The target is a tetratricopeptide repeat protein from Chloroflexota, or possibly one domain of it. Its binding site is an almost entirely helical surface, rich in aromatic and other nonpolar side chains, with polar and basic residues among them.

Target sequence: MILRFLSAFYSGMKSLSSGFYFNWGMNYARWGQPAKALYYLNRAARLNTKGSRIYLQRGLLLLAMGQPESAVIDFNTAIDANPLYMEAYVNRSIVHTLAGRHEDAQNDIDQAVALGTDRVSLENRIAELRDQTE

The starting design, an 88-residue minibinder: KPPRALTDAAFERMHDAFLALLAEAVANDWSDEEIERRARRAFTRILEDDAIEEDNDDDSKRLRRAIVDQMTRQARSGVRAVRRKLAQ

Co-folded model of the target and the binder:
């Protein structure tokens, strides 16, 4: 019992420390300081290696910084940590579309729809992105 | 104008204060009001100590207040999360 209590307490504090770094990373992203934002999001990920939301948000930051292939790596990691993470499939489908990887994009669209995304809405957004890039 | 990043020392103080406040709130069974009061005092002091002359404009003061509000909400939420985990 005492060992379980101490383990639960340390696990809780580690998770909260990760959340602390995550929130500061998001603050710097909102403040237009993406290098600092990445620094803190990296620290958050180290403290919570299964933090699917941390990887999603880092991927979105990387995409905004013009690094779409690095963003895909983070979306992959978010999905590995949570295979039901609908937002990660949606965003990965967008990057695949912009890269011309249409079979990969369709696979991610199908998965996002299976998880609850509206197919027509997502496919319309993808079609608009494809028209803008091609 | 983008806000100045905290110094490493100030960030460490914020992180340490956050964890200490959570541990103390759980150990002493503080109410939400006590947690909020102590969190606001600690985070305000740290941000004011880290501020430089260029940070004294109204926008910077407003930003520091918003950060304290954010950190205080995070501390209250964190105490609830730790209490929940310990009850399992």
């Amino acid at each position: 019992m005492i060992l379980r209590f101490l383990s639960a307490f340390y696990s809780g504090m580690k998770s909260l420390s990760s959340g602390f770094y995550f929130n500061w990373g998001m603050n710097y992203a909102r403040w237009g300081q993406p290098a600092k934002a990445l620094y803190y999001l990296n620290r958050a990920a180290r403290l919570n290696t299964k933090g699917s939301r941390i990887y999603l948000q880092r991927g979105l930051l990387l995409l905004a910084m013009g690094q779409p292939e690095s963003a895909v790596i983070d979306f992959n990691t978010a999905i590995d940590a949570n295979p039901l993470y609908m937002e990660a499939y949606v965003n990965r489908s967008i990057v695949h579309t912009l890269a011309g990887r249409h079979e990969d994009a369709q696979n991610d669209i199908d998965q996002a729809v299976a998880l609850g995304t509206d197919r027509v809405s997502l496919e319309n957004r993808i079609a608009e992105l494809r028209d803008q890039t091609e | 104008k983008p806000p100045r990043a905290l110094t490493d020392a100030a960030f460490e103080r914020m992180h340490d204060a956050f964890l200490a406040l959570l541990a103390e709130a759980v150990a002493n069974d503080w109410s939400d009001e006590e947690i909020e009061r102590r969190a606001r005092r600690a985070f305000t002091r740290i941000l004011e100590d880290d501020a430089i002359e260029e940070d004294n404009d109204d926008d910077s003061k407003r930003l520091r207040r918003a950060i304290v509000d954010q950190m205080t909400r995070q501390a209250r939420s964190g105490v609830r999360a730790v209490r929940r985990k310990l009850a399992q």

The binder meets the site with helix 1, helix 3 and its N-terminal loop. Target F20, Y21 and W24 form the center, with F5, F9 and M13 toward one end and Y28 and W31 toward the other. All structures and effects on binding described here are computational predictions, not measurements. Each trial alters the template, the best design so far, and changes always refer to binder residues.

## Trial 1: F11V

The F11V variant is predicted to engage the target far more strongly than the starting design, and becomes the template. On helix 1, valine keeps phenylalanine's contacts with target F20, W24 and Y40 but gives up Y21. Binder D8 gains a hydrogen bond to target Y40, and binder E12 gains one to target Y21 plus a salt bridge to R43, while binder P3 releases target W31 and Q33. In this template, the smaller side chain may help by letting its polar neighbors reach partners.

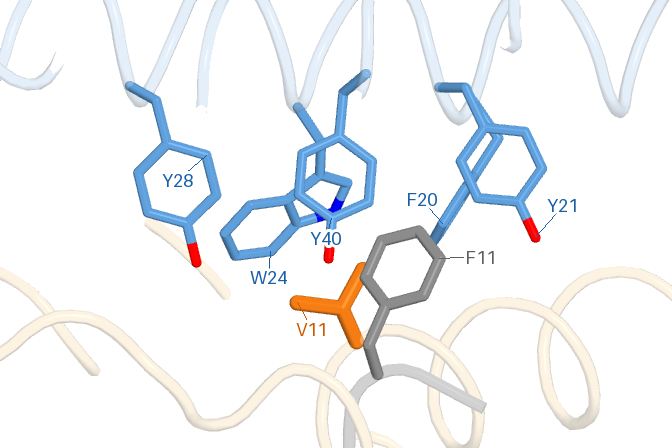
F11V beside target F20, Y21, W24 and Y40, with the old side chain gray, the new one orange and target residues blue. In every panel, a dashed line is a polar contact in that particular model; the description keeps to bonds found in a majority of the models.

## Trial 2: Q70H

In the Q70H variant, the modelled interaction is greatly weakened. Binder Q70, on helix 3, hydrogen-bonds to target N27. With histidine the binder cannot be placed reliably, so there are no new contacts to interpret.

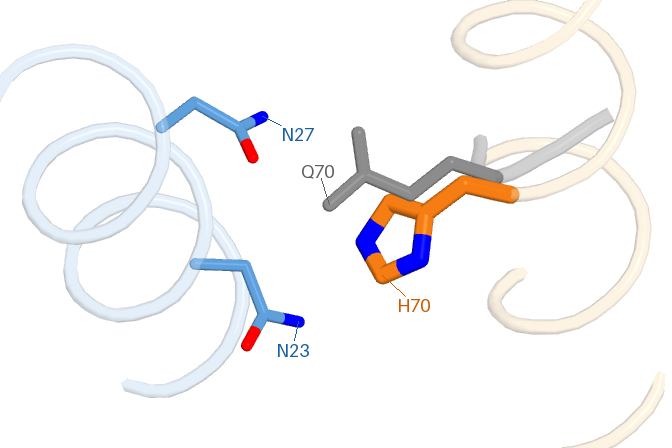
Q70H with target N23 and N27.

## Trial 3: L19A

Our model suggests that L19A severely hinders recognition of the target. The helix 1 leucine rests against target M13, which alanine scarcely reaches, and binder K85 also loses target A8. Shortening the side chain probably leaves the nonpolar methionine less well covered.

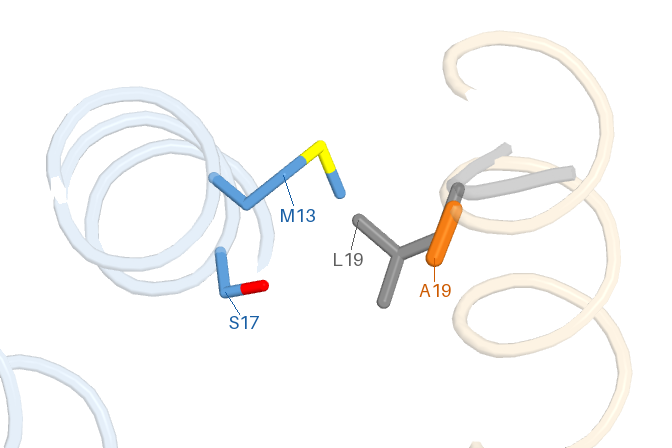
L19A with target M13 and S17.

## Trial 4: L22F+L86E

The L22F+L86E variant is expected to engage the target far less strongly than the template. On helix 1, phenylalanine adds target F9 to leucine's contacts with M13 and L16. On helix 3, glutamate only grazes target F5, where leucine covered F5, A8 and F9. The binder shifts, separating its V82 from target F9 and its K85 from target A8. A charge facing this nonpolar patch is a plausible cause, but the bulkier ring could also contribute.

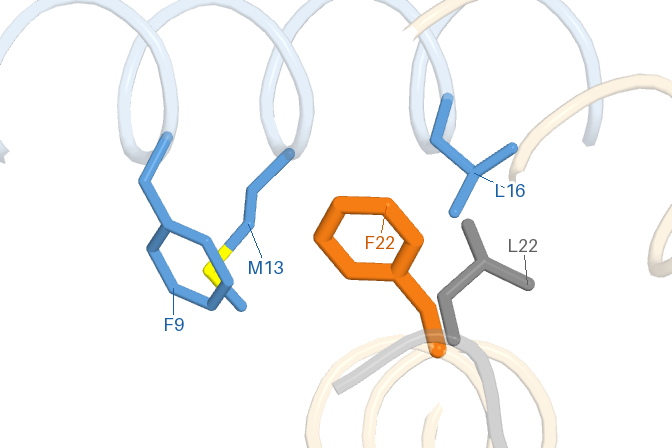
L22F with target F9, M13 and L16.

## Trial 5: L19Y

With L19Y, the predicted interaction is much weaker. Tyrosine lies against target M13 just as leucine does, so the contacts do not explain the loss. Taken with L19A, the result suggests a preference for a medium-sized aliphatic side chain.

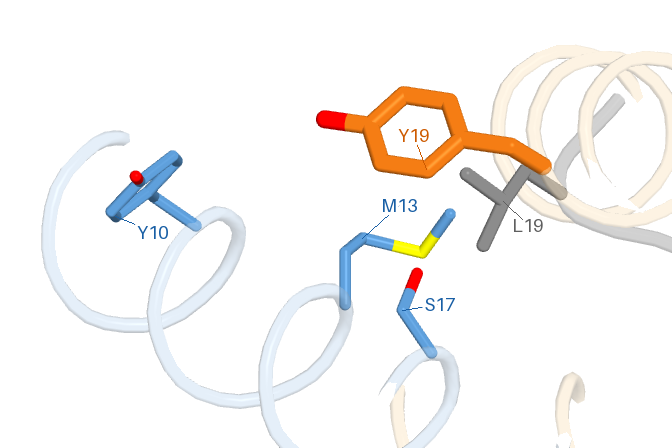
L19Y with target Y10, M13 and S17.

## Trial 6: E12Q+K85Q

Our model suggests that E12Q+K85Q hinders recognition. On helix 1, Q12 keeps the hydrogen bond to target Y21 but loses the packing against that ring and, being neutral, the salt bridge to target R43. On helix 3, Q85 trades packing against target A8 and S11 for a hydrogen bond to the A8 backbone. Binder M71 gains target W24, while binder V11 and L86 lose target F20 and A8, respectively. The missing charge pair may matter, but neither change is isolated.

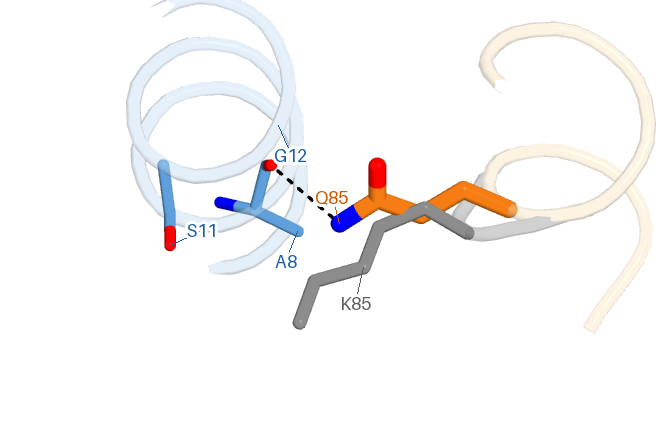
K85Q with target A8, S11 and G12.

## Trial 7: V68L

The V68L variant is predicted to engage the target about as strongly as the template, which keeps its valine. Neither residue makes a lasting target contact from this helix 3 position, so the extra carbon probably has nothing to add.

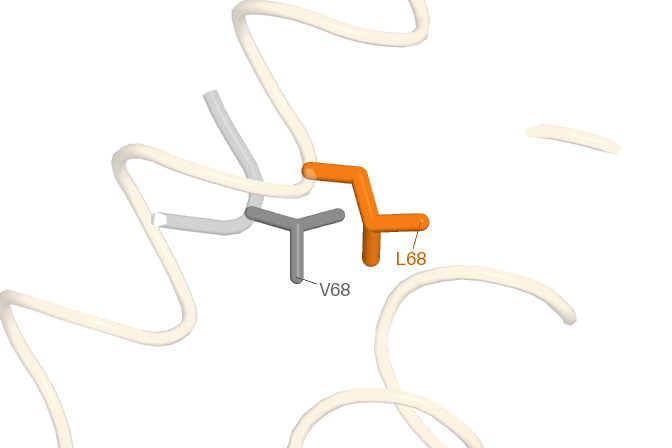
V68L, with no target residue near enough to draw.

## Trial 8: Q70T

In the Q70T variant, the computed interaction is sharply weakened. Threonine loses the hydrogen bond to target N27 and finds no stable replacement, and binder L86 loses target A8. These losses may not be the whole cause: threonine branches next to the backbone, which generally suits a helix poorly.

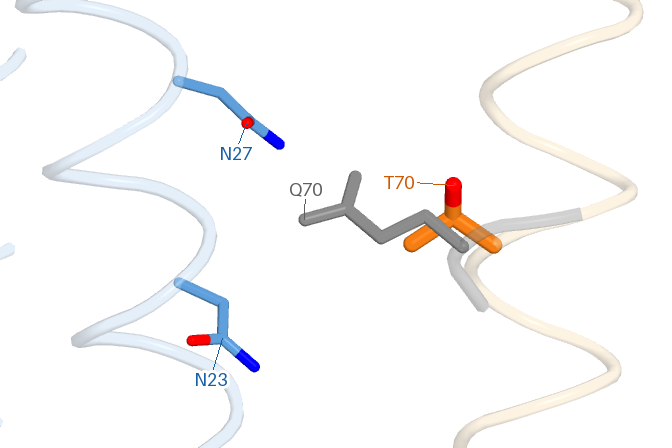
Q70T with target N23 and N27.

## Trial 9: V82L

Our model suggests that V82L greatly enhances recognition, and the change joins F11V in the template. Near the end of helix 3, leucine keeps valine's contact with target F9 and extends to G12. Glycine leaves a hollow on a helix surface, which the longer side chain plausibly fills. Elsewhere, binder L19 gains target S17 and binder M71 gains target W24, suggesting a closer fit along both helices.

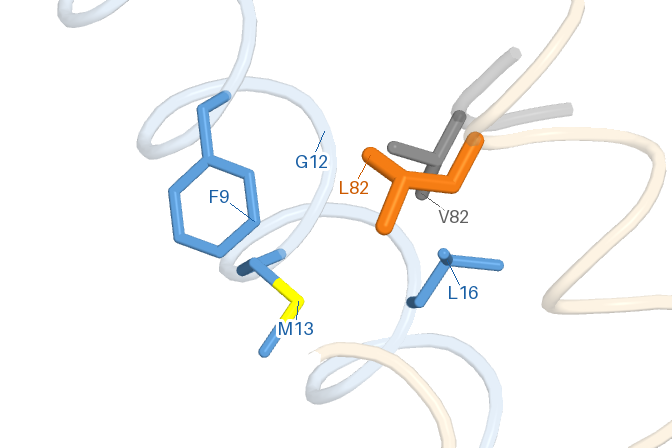
V82L with target F9, G12, M13 and L16.

## Trial 10: V11F

The V11F variant is expected to engage the target about as strongly as the template, so valine stays. Phenylalanine regains target Y21 and binder Q74 meets target F20, but the polar links from binder D8 and E12 disappear. Reversing the first trial thus costs little with L82 present, which suggests that valine's advantage depends on the rest of the interface.

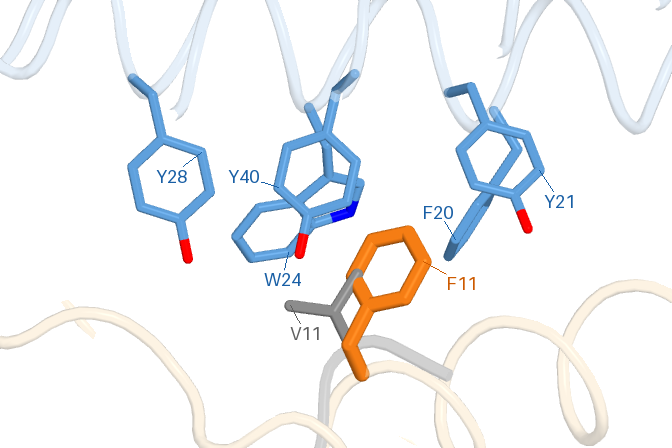
V11F with target F20, Y21, W24 and Y40.

## Trial 11: K85A

In the K85A variant, the predicted interaction is preserved, and the template is unchanged. Lysine lies along target A8, S11 and G12, whereas alanine only brushes A8. The lysine's packing therefore seems to contribute little.

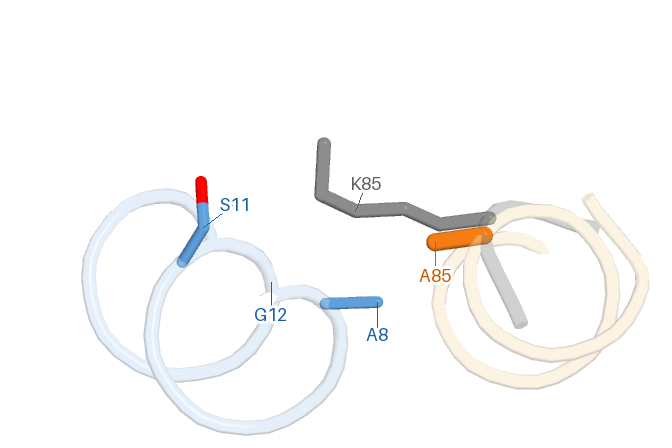
K85A with target A8, S11 and G12.

## Trial 12: L63Y

Our model suggests that L63Y has little effect on recognition, and it is not kept. Leucine and tyrosine both meet target W31 from helix 3, and the ring adds no new partner.

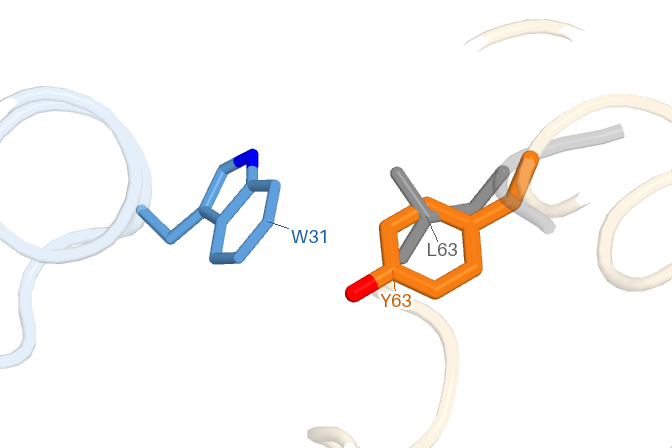
L63Y with target W31.

## Trial 13: A5K+L6P

The A5K+L6P variant is predicted to engage the target more strongly than the template, and both loop changes are carried forward. Alanine only skims target Y28, Q33 and K36, while lysine settles against W31. Proline keeps leucine's contact with target W24 and its backbone hydrogen bond to Y28, and also reaches W31. Better coverage of that tryptophan and a stiffer loop may both help, though this trial cannot divide the credit.

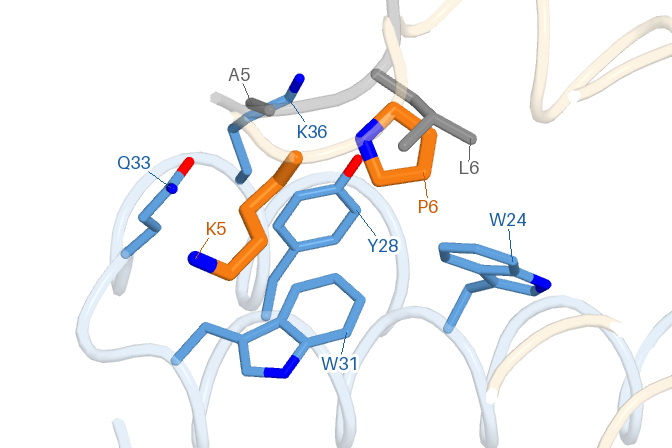
A5K+L6P with target W24, Y28, W31, Q33 and K36.

## Trial 14: Q70N

With Q70N, the modelled interaction is roughly preserved, and glutamine stays in the template. Asparagine loses the bond to target N27, while binder Q74 gains packing against target N23 and loses its bond to the G19 backbone. The N27 bond thus appears dispensable, at least here. Histidine and threonine may have fared badly because of their shapes, or because the template differed.

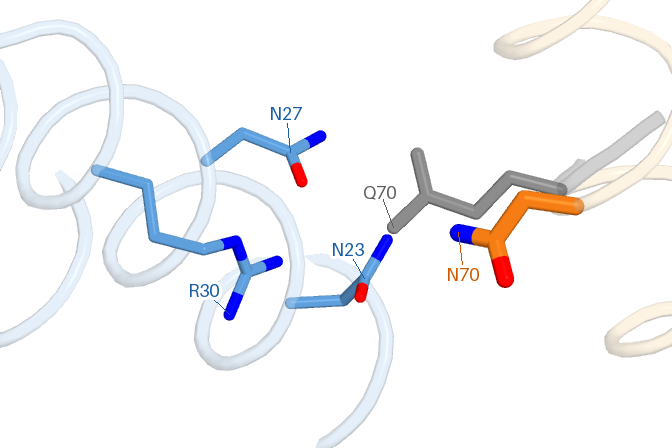
Q70N with target N23, N27 and R30.

## Trial 15: L63F

Our model suggests that L63F leaves recognition about the same, so leucine remains. Phenylalanine retains the contact with target W31, and binder Q74 gains packing against target N23. As with tyrosine, an aromatic ring seems to serve no better than leucine.

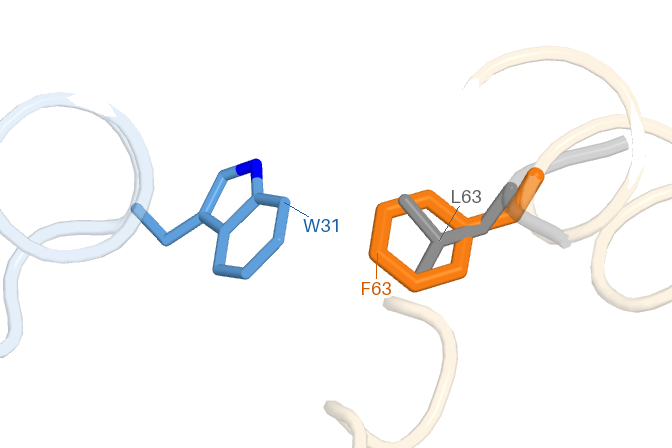
L63F with target W31.

## Trial 16: P6A

The P6A variant is expected to engage the target far less strongly than the template. Alanine holds target W24 and the backbone bond to Y28 but loses W31. Binder K5 gains target Y28, while binder E12 and M71 lose their packing against target Y21 and W24, respectively. Since K5 is still present, proline itself matters here, probably through its ring's contact with W31, its restraint of the loop, or both.

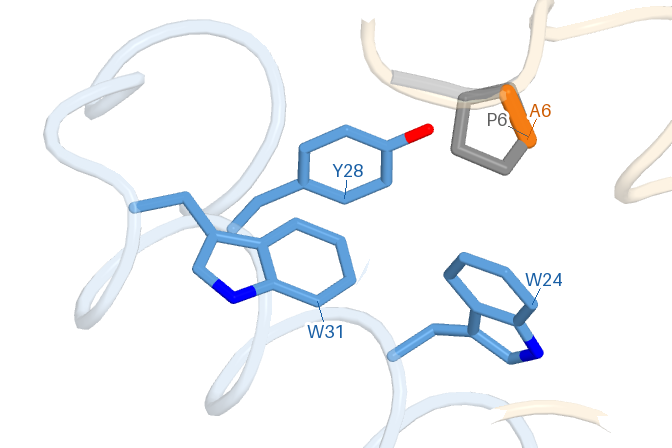
P6A with target W24, Y28 and W31.

## Trial 17: V11Q

In the V11Q variant, the computed interaction is greatly weakened. Glutamine leaves valine's site among target F20, W24 and Y40 to lie against Y28 and W31 and hydrogen-bond to Q33. Binder E12 and H15 lose their hydrogen bonds to target Y21, although binder A23 gains target F9. The aromatic cluster accepts valine or phenylalanine, so it probably needs a nonpolar occupant.

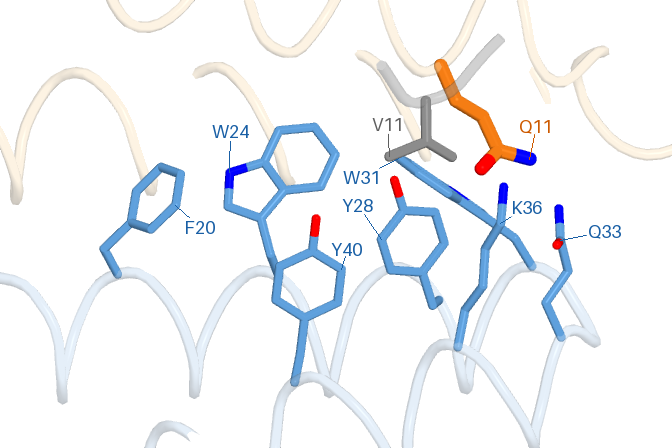
V11Q with target F20, W24, Y28, W31, Q33 and Y40.

## Trial 18: Q74Y

Our model suggests that Q74Y hardly affects recognition, and it is not adopted. The helix 3 glutamine hydrogen-bonds to target N23 and the G19 backbone. Tyrosine instead bonds to the backbone of target L16 and lies over G19 and F20, apparently an even exchange.

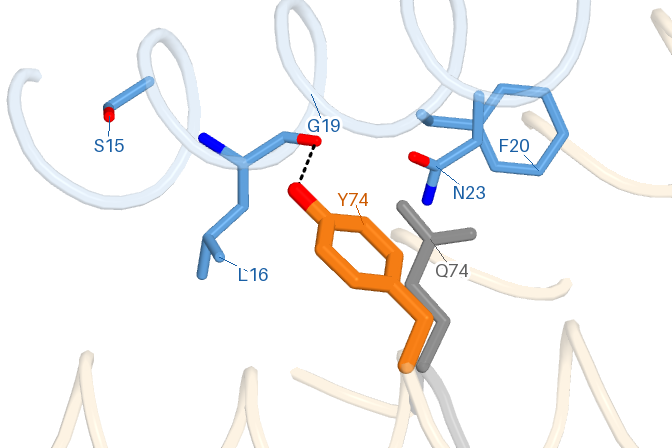
Q74Y with target L16, G19, F20 and N23.

## Trial 19: L63F+L86M

The L63F+L86M variant is predicted to engage the target about as strongly as the template, which stands. Phenylalanine again meets target W31. Methionine keeps target F5 and F9 but loses A8, and binder A23 gains target F9. A flexible nonpolar side chain seems an adequate substitute for binder L86, at least in this pairing.

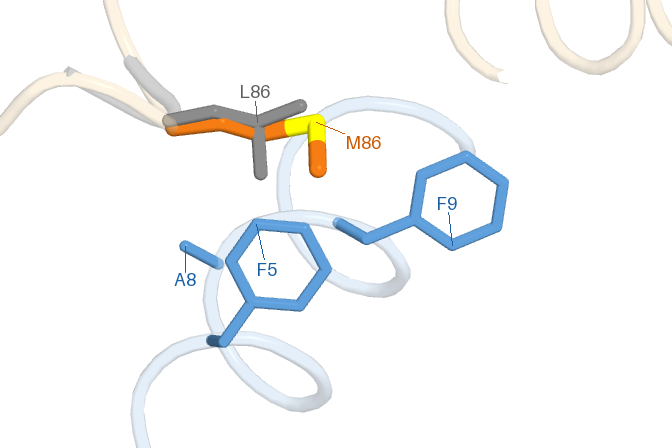
L86M with target F5, A8 and F9.

## What the target wants

The best design carries A5K+L6P+F11V+V82L. It is predicted to bind far better than the starting design, with a confidently modelled interface.

Final sequence: KPPRKPTDAAVERMHDAFLALLAEAVANDWSDEEIERRARRAFTRILEDDAIEEDNDDDSKRLRRAIVDQMTRQARSGVRALRRKLAQ

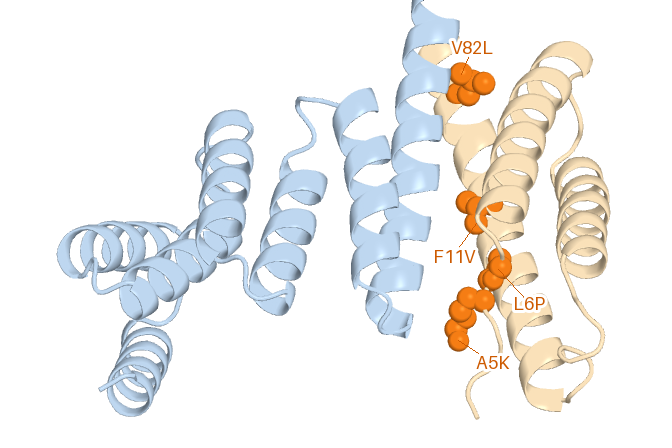
The final complex, with the target pale blue, the binder pale orange and side chains that differ from the start as orange spheres.

The predictions favor nonpolar coverage along the whole site. At one end, they favor leucine at binder position 82 against target F9 and G12, leucine or methionine at binder 86 against target F5 and F9, and leucine at binder 19 against target M13. In the center, binder 11 needs a nonpolar side chain among target F20, W24 and Y40, and valine there is compatible with polar links from binder D8 to target K36 and Y40, and from binder E12 to target Y21 and R43. Binder M14, H15, F18, I67 and M71 also line this region but are untested. At the other end, the predictions favor proline at binder 6 against target W24 and W31, alongside binder K5, whose separate value is unknown.

Binder positions 63, 68, 74 and 85 tolerate the substitutions tried, and position 70 accepts glutamine or asparagine. The predictions argue against alanine at binder 6, glutamine at 11, alanine or tyrosine at 19, and histidine or threonine at 70, as well as the pairs L22F+L86E and E12Q+K85Q.